Mutating a minibinder against TerB

The starting design is a 64-residue minibinder whose two helices and connecting loop lie against a largely helical surface of the tellurite resistance protein TerB from Bacteroidota. All structures and outcomes here are computed predictions about the interface, not measurements.

Target sequence: MATGNSFDELLNTKKKKLSFFQNLIIVATADRYLDEQESDFLVTIGQQLELSEQDTSPIAENLGVLSFIIPEDGMQKTLELQTLVMMMLQDGNLADKEYNLCLEYARRVGYPKELLDDMINQLKVGQ

Starting binder: MLTKKEKIEKKAKKIAKKSVELVKKYADLMDNIEDYSLEEIYNEFYEMALLILSILEEMKEKRQ

Here is the predicted structure of the unmutated complex.
Amino acid sequence: MATGNSFDELLNTKKKKLSFFQNLIIVATADRYLDEQESDFLVTIGQQLELSEQDTSPIAENLGVLSFIIPEDGMQKTLELQTLVMMMLQDGNLADKEYNLCLEYARRVGYPKELLDDMINQLKVGQ
Amino acid sequence: MLTKKEKIEKKAKKIAKKSVELVKKYADLMDNIEDYSLEEIYNEFYEMALLILSILEEMKEKRQ
Repeated sequence: MATGNSFDELLNTKKKKLSFFQNLIIVATADRYLDEQESDFLVTIGQQLELSEQDTSPIAENLGVLSFIIPEDGMQKTLELQTLVMMMLQDGNLADKEYNLCLEYARRVGYPKELLDDMINQLKVGQ
Repeated sequence: MLTKKEKIEKKAKKIAKKSVELVKKYADLMDNIEDYSLEEIYNEFYEMALLILSILEEMKEKRQ
């Protein structure tokens, strides 16, 4: 590998990394509690983003008041939406709450419902 | 017969190819997307899909 980590280049500040983490936890806690699987997922992604427990604790402690943080970059918007959808599809028990949160994120970043539905269909078939 | 790593890599490549097609279809809606080459877009989606699939597979094994 001759180049640096492209993921780190896109999320090149701690602020962007925390924003991404916050958006993930909002969807993961749609039913008000993280199960063990969702918690392990978020811990692992936080470690990959080089976020400490000190960095992430304020987000985890304020779940009831979190709002999506809207990135400005279209690549980041699309990558984040895909990650939310992959997390939503992971356990096979698609809940309307998770879909509606993914739709709310899509709406806030300026993407139509059709884009979200296409993404979901593509990821389901990729399984 | 593919190994677990090879299966995840194959899925990540498939997802990344589909993601590039999604970006092409909706490019007019995506801010600053013209700053990225198709190869860069593919690589970003591939790396993200690889990371997420690897984490999900590890978690599935622990749960089973």

Throughout, numbered positions belong to the binder, while residues written like M75 belong to the target. The binder's first helix runs along L115, D118, M119 and L123, and its loop sits near M75 and Y111. Its second helix crosses L79, M86 and F41. Each round mutates the parent, the best design so far.

Round 1 changes K to R at position 11, S to V at 19, E to L at 47 and L to Y at 56. The lysine and glutamate barely reach the target, the serine hydrogen-bonds to Q82, and the leucine meets F41 and Q90. Is this a better binder than the parent? Yes, it is predicted to be, and all four mutations carry forward. Arginine reaches Q127, valine rests on Q82, leucine meets S6, and tyrosine retains both partners. Added nonpolar contact may explain the gain.

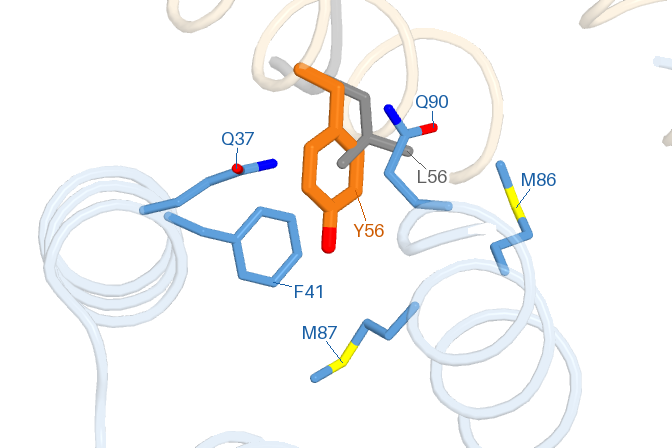
L to Y at position 56 near F41 and Q90, with the old side chain gray, the new one orange and target residues blue. Here and below, any dashes link polar atoms that lie close in one sampled model; the text follows the consensus of the predictions, so the two can differ.

Round 2 changes R to K at position 11, L to I at 29, E to F at 44 and Y to F at 56. The originals touch Q127, P112, M75 and the F41/Q90 pair, respectively. Would this compromise the binder's hold? Yes, probably severely. No reliable pose emerges, so contacts cannot explain the result.

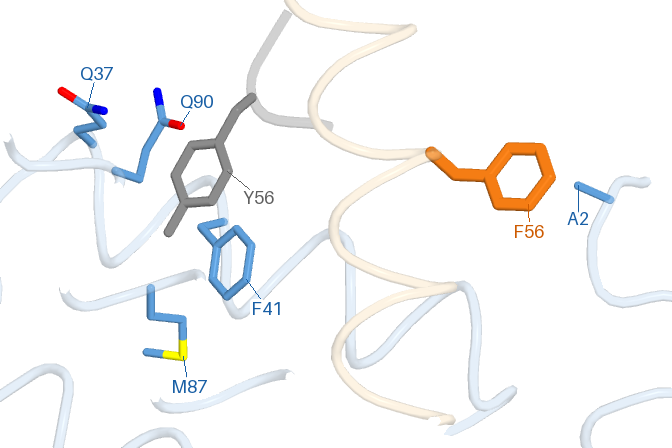
Y to F at position 56 near F41 and Q90, overlaid on the parent's pose.

Round 3 changes L to M at position 22, I to V at 33, E to D at 44 and F to W at 45. The leucine lies against L115, D118 and M119. The others all touch M75, with phenylalanine also reaching T78, L79 and Q82. How would binding shift? It would likely weaken greatly. Valine nearly loses M75 and methionine loses D118. Tryptophan keeps the same neighbors, though its bulk may fit poorly.

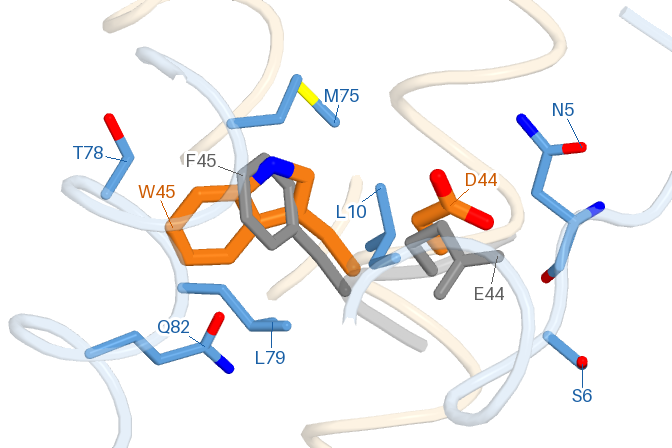
F to W at position 45 and E to D at 44, near M75, L79 and Q82.

Round 4 changes A to L at position 27, M to E at 30, I to L at 33 and E to A at 44. The alanine has no steady partner, the methionine touches Y111, and the other two touch M75. How is binding affected? Positively, in the prediction, and this becomes the parent. In the loop, leucine 27 gains Y111 and L115 and leucine 33 adds G74, although glutamate 30 loses contact. Alanine 44 keeps M75. Better hydrophobic coverage and one less charge beside M75 may both help.

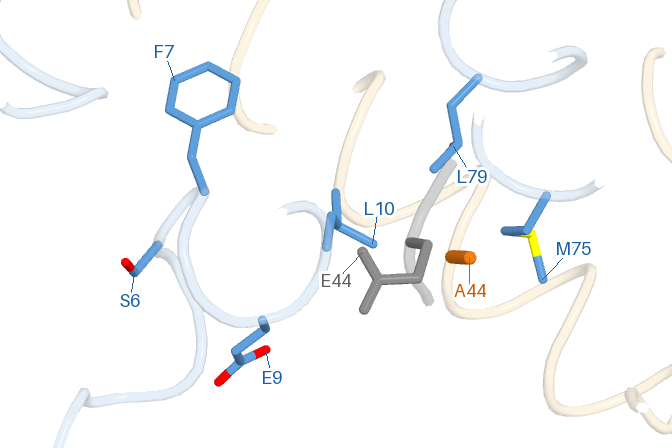
E to A at position 44, near L10, M75 and L79.

Round 5 changes R to K at position 11, Y to A at 26, M to N at 48 and L to I at 51. Arginine now bonds to L123's backbone and tyrosine to D118. Methionine nestles among F7, L10, F20 and L79, while leucine meets N5, S6 and F7. Is there any binding penalty? Yes, a large predicted one. Both hydrogen bonds vanish. Asparagine makes new ones to Q82 and T83 but loses F7 and F20, probably a poor trade in so hydrophobic a pocket.

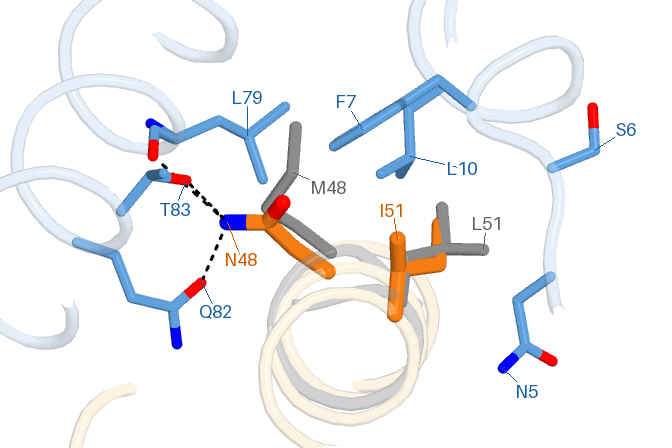
M to N at position 48 and L to I at 51, near F7, Q82 and T83.

Round 6 changes E to Q at position 40, F to Y at 45, L to V at 47 and L to P at 51, all in the second helix. Glutamate grazes M75, phenylalanine covers M75, T78 and L79, and the leucines line the target's N-terminal stretch. Does this version bind better? No, it is predicted to be poorer. Tyrosine bonds to T78 but loses M75. Proline keeps only F7 and may distort the helix.

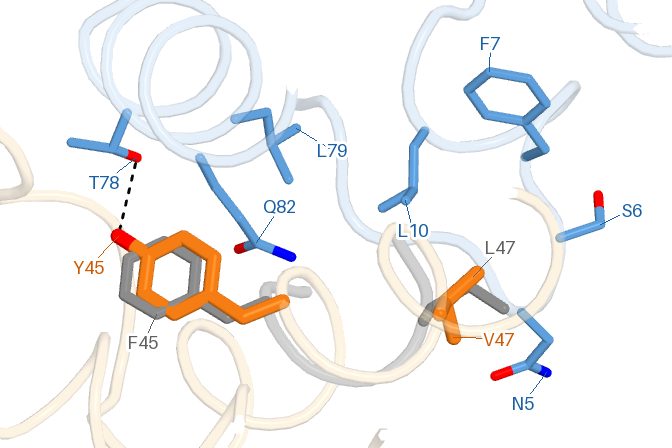
F to Y at position 45 and L to V at 47, near L10, T78 and L79.

Round 7 changes L to F at position 22, Y to W at 36, L to K at 47 and R to L at 63. The leucines touch D118 and M119, and N5, E9 and L10, respectively. Tyrosine bonds to D73, and arginine grazes Q37. Would the hold suffer? Yes, probably badly. Tryptophan finds more neighbors but loses the D73 bond, and lysine trades its packing for a salt bridge to D8. These new contacts apparently cannot replace the old fit.

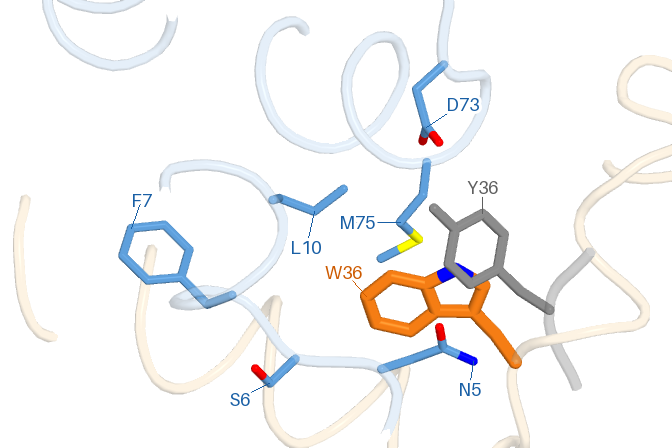
Y to W at position 36, near L10, D73 and M75.

Round 8 changes V to I at position 23, A to F at 44, L to E at 47 and M to K at 59. Valine grazes T78, alanine touches M75, leucine reaches L10, and methionine spans Q37, D40 and F41. Which way would binding move? It would likely weaken. Isoleucine and phenylalanine add contacts, but glutamate leaves L10 and lysine keeps only D40. Putting charges on hydrophobic patches may outweigh the gains.

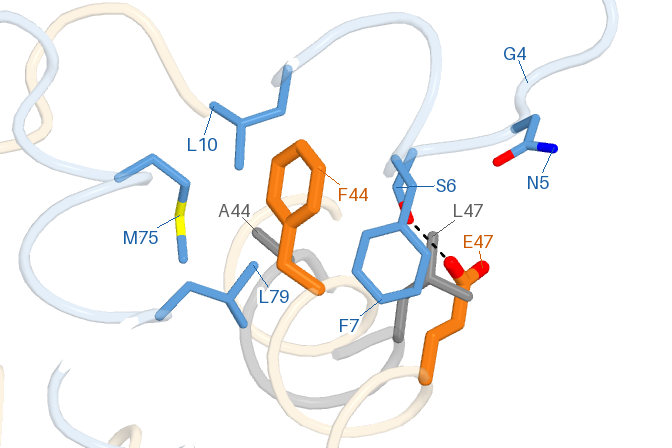
A to F at position 44 and L to E at 47, near S6, L10 and M75.

Round 9 changes V to A at position 19, V to P at 23, I to E at 41 and A to I at 49. The originals meet Q82, T78 (barely), M75 and M86, respectively. What happens to binding? It is predicted to fall sharply. Alanine scarcely reaches Q82, proline may disrupt the first helix, and glutamate puts a charge against nonpolar M75.

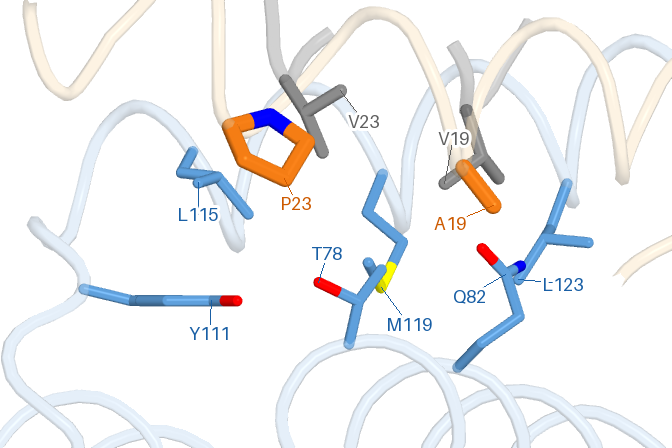
V to A at position 19 and V to P at 23, near T78 and Q82.

Round 10 changes L to A at position 27, E to M at 30, L to E at 47 and Y to L at 56. The leucines cover Y111 and L115, and N5, E9 and L10. Glutamate has no steady partner, and tyrosine meets F41 and Q90. Does binding pay a price? Yes, a heavy predicted one, with no dependable pose. All four restore starting residues, which suggests that some of the earlier substitutions matter.

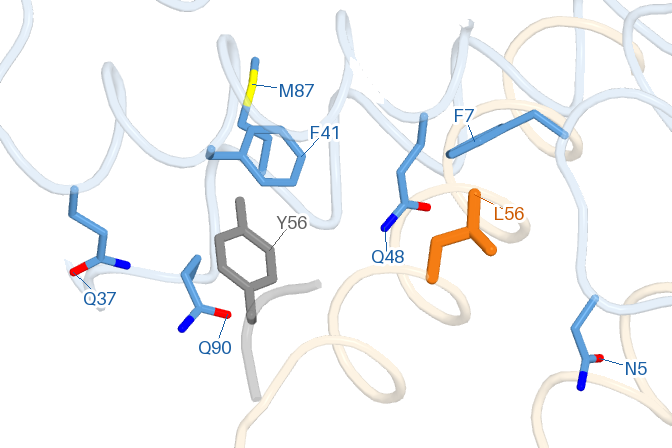
Y to L at position 56 near F41 and Q90, overlaid on the parent's pose.

Round 11 changes I to A at position 15, N to L at 32, L to K at 47 and R to N at 63. Isoleucine bridges Q82, M86 and L123, leucine reaches L10, and the other two only brush the target. Is this the better binder? No, it is modelled as poorer. Leucine 32 settles on G74 and M75, but alanine seems too small to fill the space at 15, and lysine meets only S6.

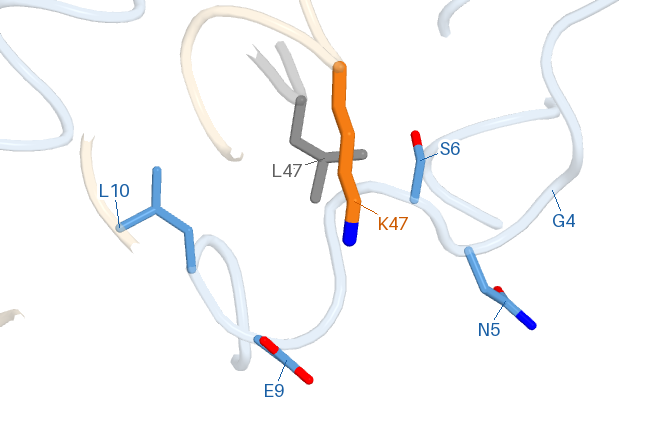
L to K at position 47, near S6, E9 and L10.

Round 12 changes Y to Q at position 26, L to V at 27, M to I at 48 and L to Y at 50. Tyrosine bonds to D118, leucine 27 covers Y111 and L115, methionine fills the F20 pocket, and leucine 50 grazes N5. Would this loosen the hold? Yes, probably. Isoleucine retains the pocket contacts and the new tyrosine meets N5. The likelier costs are glutamine losing the D118 bond and valine falling out of reach.

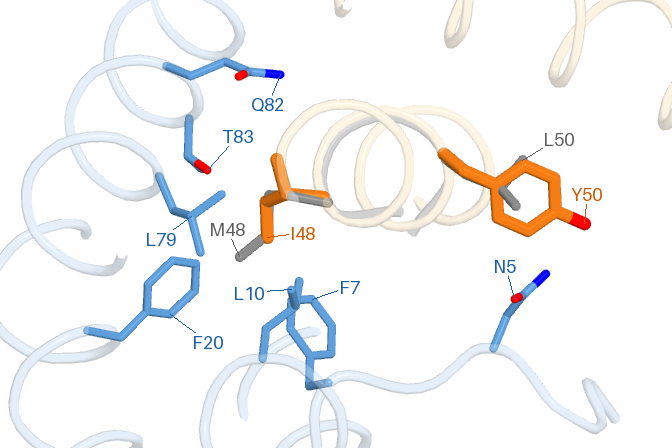
M to I at position 48 and L to Y at 50, near N5, F20 and L79.

Round 13 changes R to E at position 11, L to V at 47, I to L at 52 and E to S at 58. Arginine holds L123 and Q127, leucine touches N5, E9 and L10, isoleucine meets F7, F41, T83 and M86, and glutamate grazes Q48. How would binding respond? It would probably not shift, and the parent stays. Positions 11 and 58 lose contact, suggesting they are dispensable. The two hydrophobic swaps preserve most of their packing.

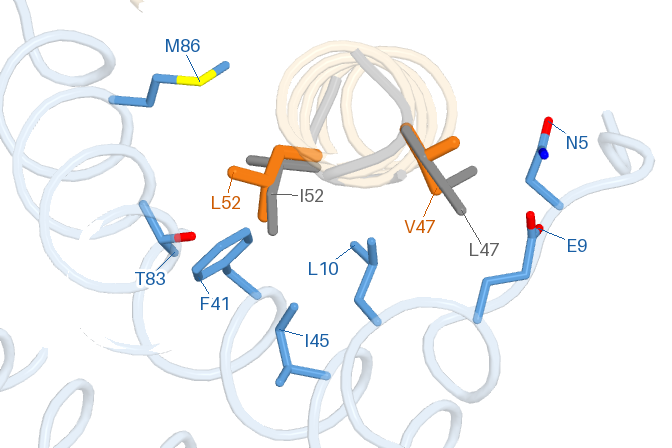
I to L at position 52 and L to V at 47, near L10, F41 and M86.

Round 14 changes L to M at position 22, L to W at 47, L to P at 53 and M to Y at 59. The originals touch M119, L10, M86 and F41, respectively, among others. How is binding affected? Very negatively, by prediction, and no credible pose results. Proline within the second helix is a plausible cause, but no contacts are available to support this.

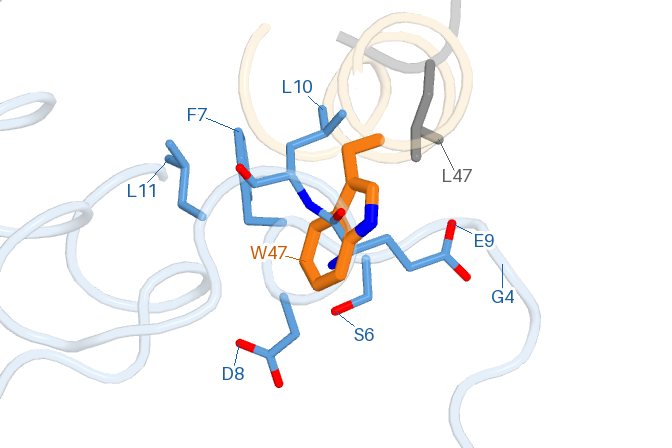
L to W at position 47 near E9 and L10, overlaid on the parent's pose.

Round 15 changes R to K at position 11, I to F at 15, V to A at 19 and L to K at 47. The first three line the surface around L123 and Q82, and the leucine reaches L10. Is there a penalty? Yes, a large one is predicted, and the pose shifts. Phenylalanine keeps its neighbors, but alanine nearly loses Q82 and lysine 47 leaves L10. Reshaping adjacent turns of the first helix may unseat the binder.

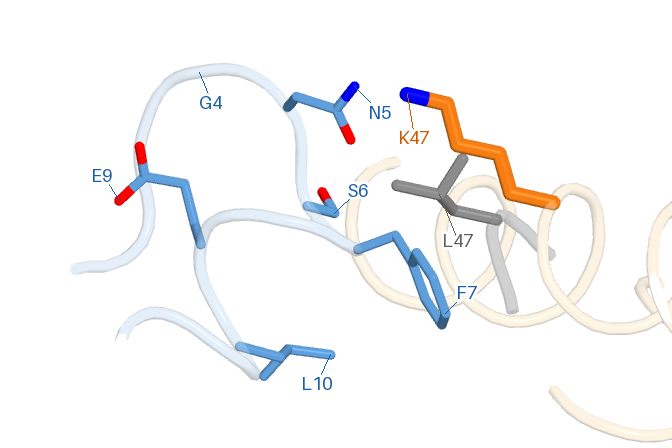
L to K at position 47, near F7, E9 and L10.

Round 16 changes I to S at position 15, N to F at 32, L to I at 33 and L to V at 51. Isoleucine bridges Q82, M86 and L123, asparagine brushes the target, and the leucines meet G74 and M75, and N5, S6 and F7. Does this beat the parent? No, predicted binding is poorer. Phenylalanine gains G74, M75 and T78, but serine barely reaches its partners, isoleucine 33 disengages and valine keeps only F7. The lost packing probably dominates.

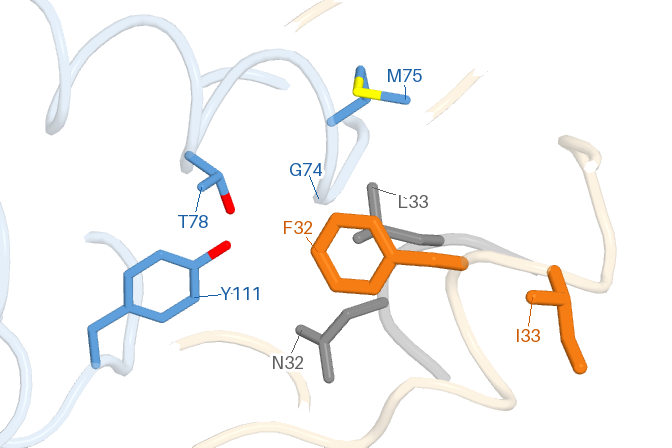
N to F at position 32 and L to I at 33 near G74 and M75, with the parent overlaid on the new pose.

Round 17 changes L to I at position 22, L to W at 27, N to A at 32 and Y to Q at 36. The leucines touch D118 and M119, and Y111 and L115. Asparagine grazes G74, and tyrosine bonds to D73. Would the hold be compromised? Yes, likely so. Isoleucine gains neighbors, but tryptophan finds no steady partner and glutamine loses the D73 bond, which may leave the loop poorly anchored.

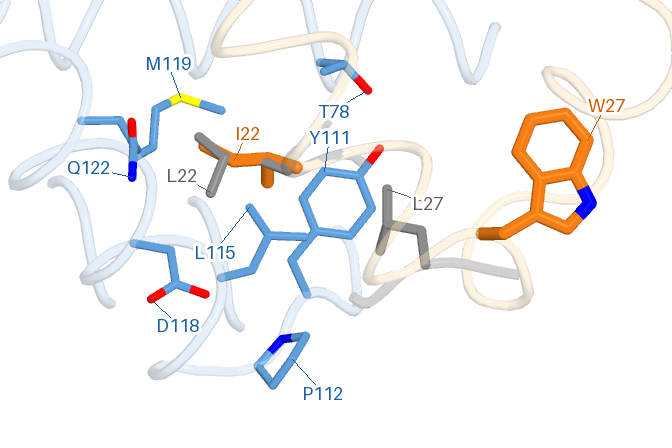
L to I at position 22 and L to W at 27, near Y111, L115 and M119.

The best design overall comes from round 4 and retains the round 1 mutations. It is predicted to bind better than the start, with a confidently modelled interface.

Final binder: MLTKKEKIEKRAKKIAKKVVELVKKYLDLEDNLEDYSLEEIYNAFYLMALLILSIYEEMKEKRQ

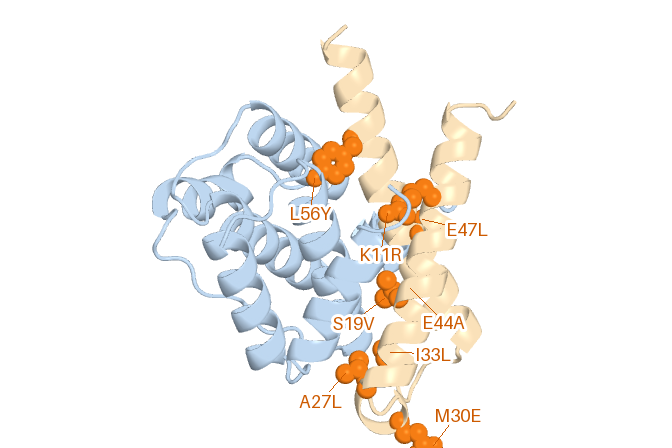
The final complex, with the target pale blue, the binder pale orange and side chains that differ from the start as orange spheres.

Because mutations always come in groups, preferences at single positions remain inferences. The predictions favor a continuous hydrophobic face on the second helix, with phenylalanine at 45 over M75 and L79, methionine at 48 in the F20 pocket, leucine at 51, isoleucine or leucine at 52, and tyrosine at 56 and methionine at 59 against F41. Position 44 suits a small residue, and 47 a moderate, nonpolar one. In the first helix and loop, they favor medium aliphatic side chains at 15, 19, 22, 27 and 33, with tyrosines at 26 and 36 bonding to D118 and D73. They disfavor helical prolines, charges at 41, 47 or 59, shrinking positions 15, 19 or 27, and swapping a well-fitted side chain for a bulkier aromatic.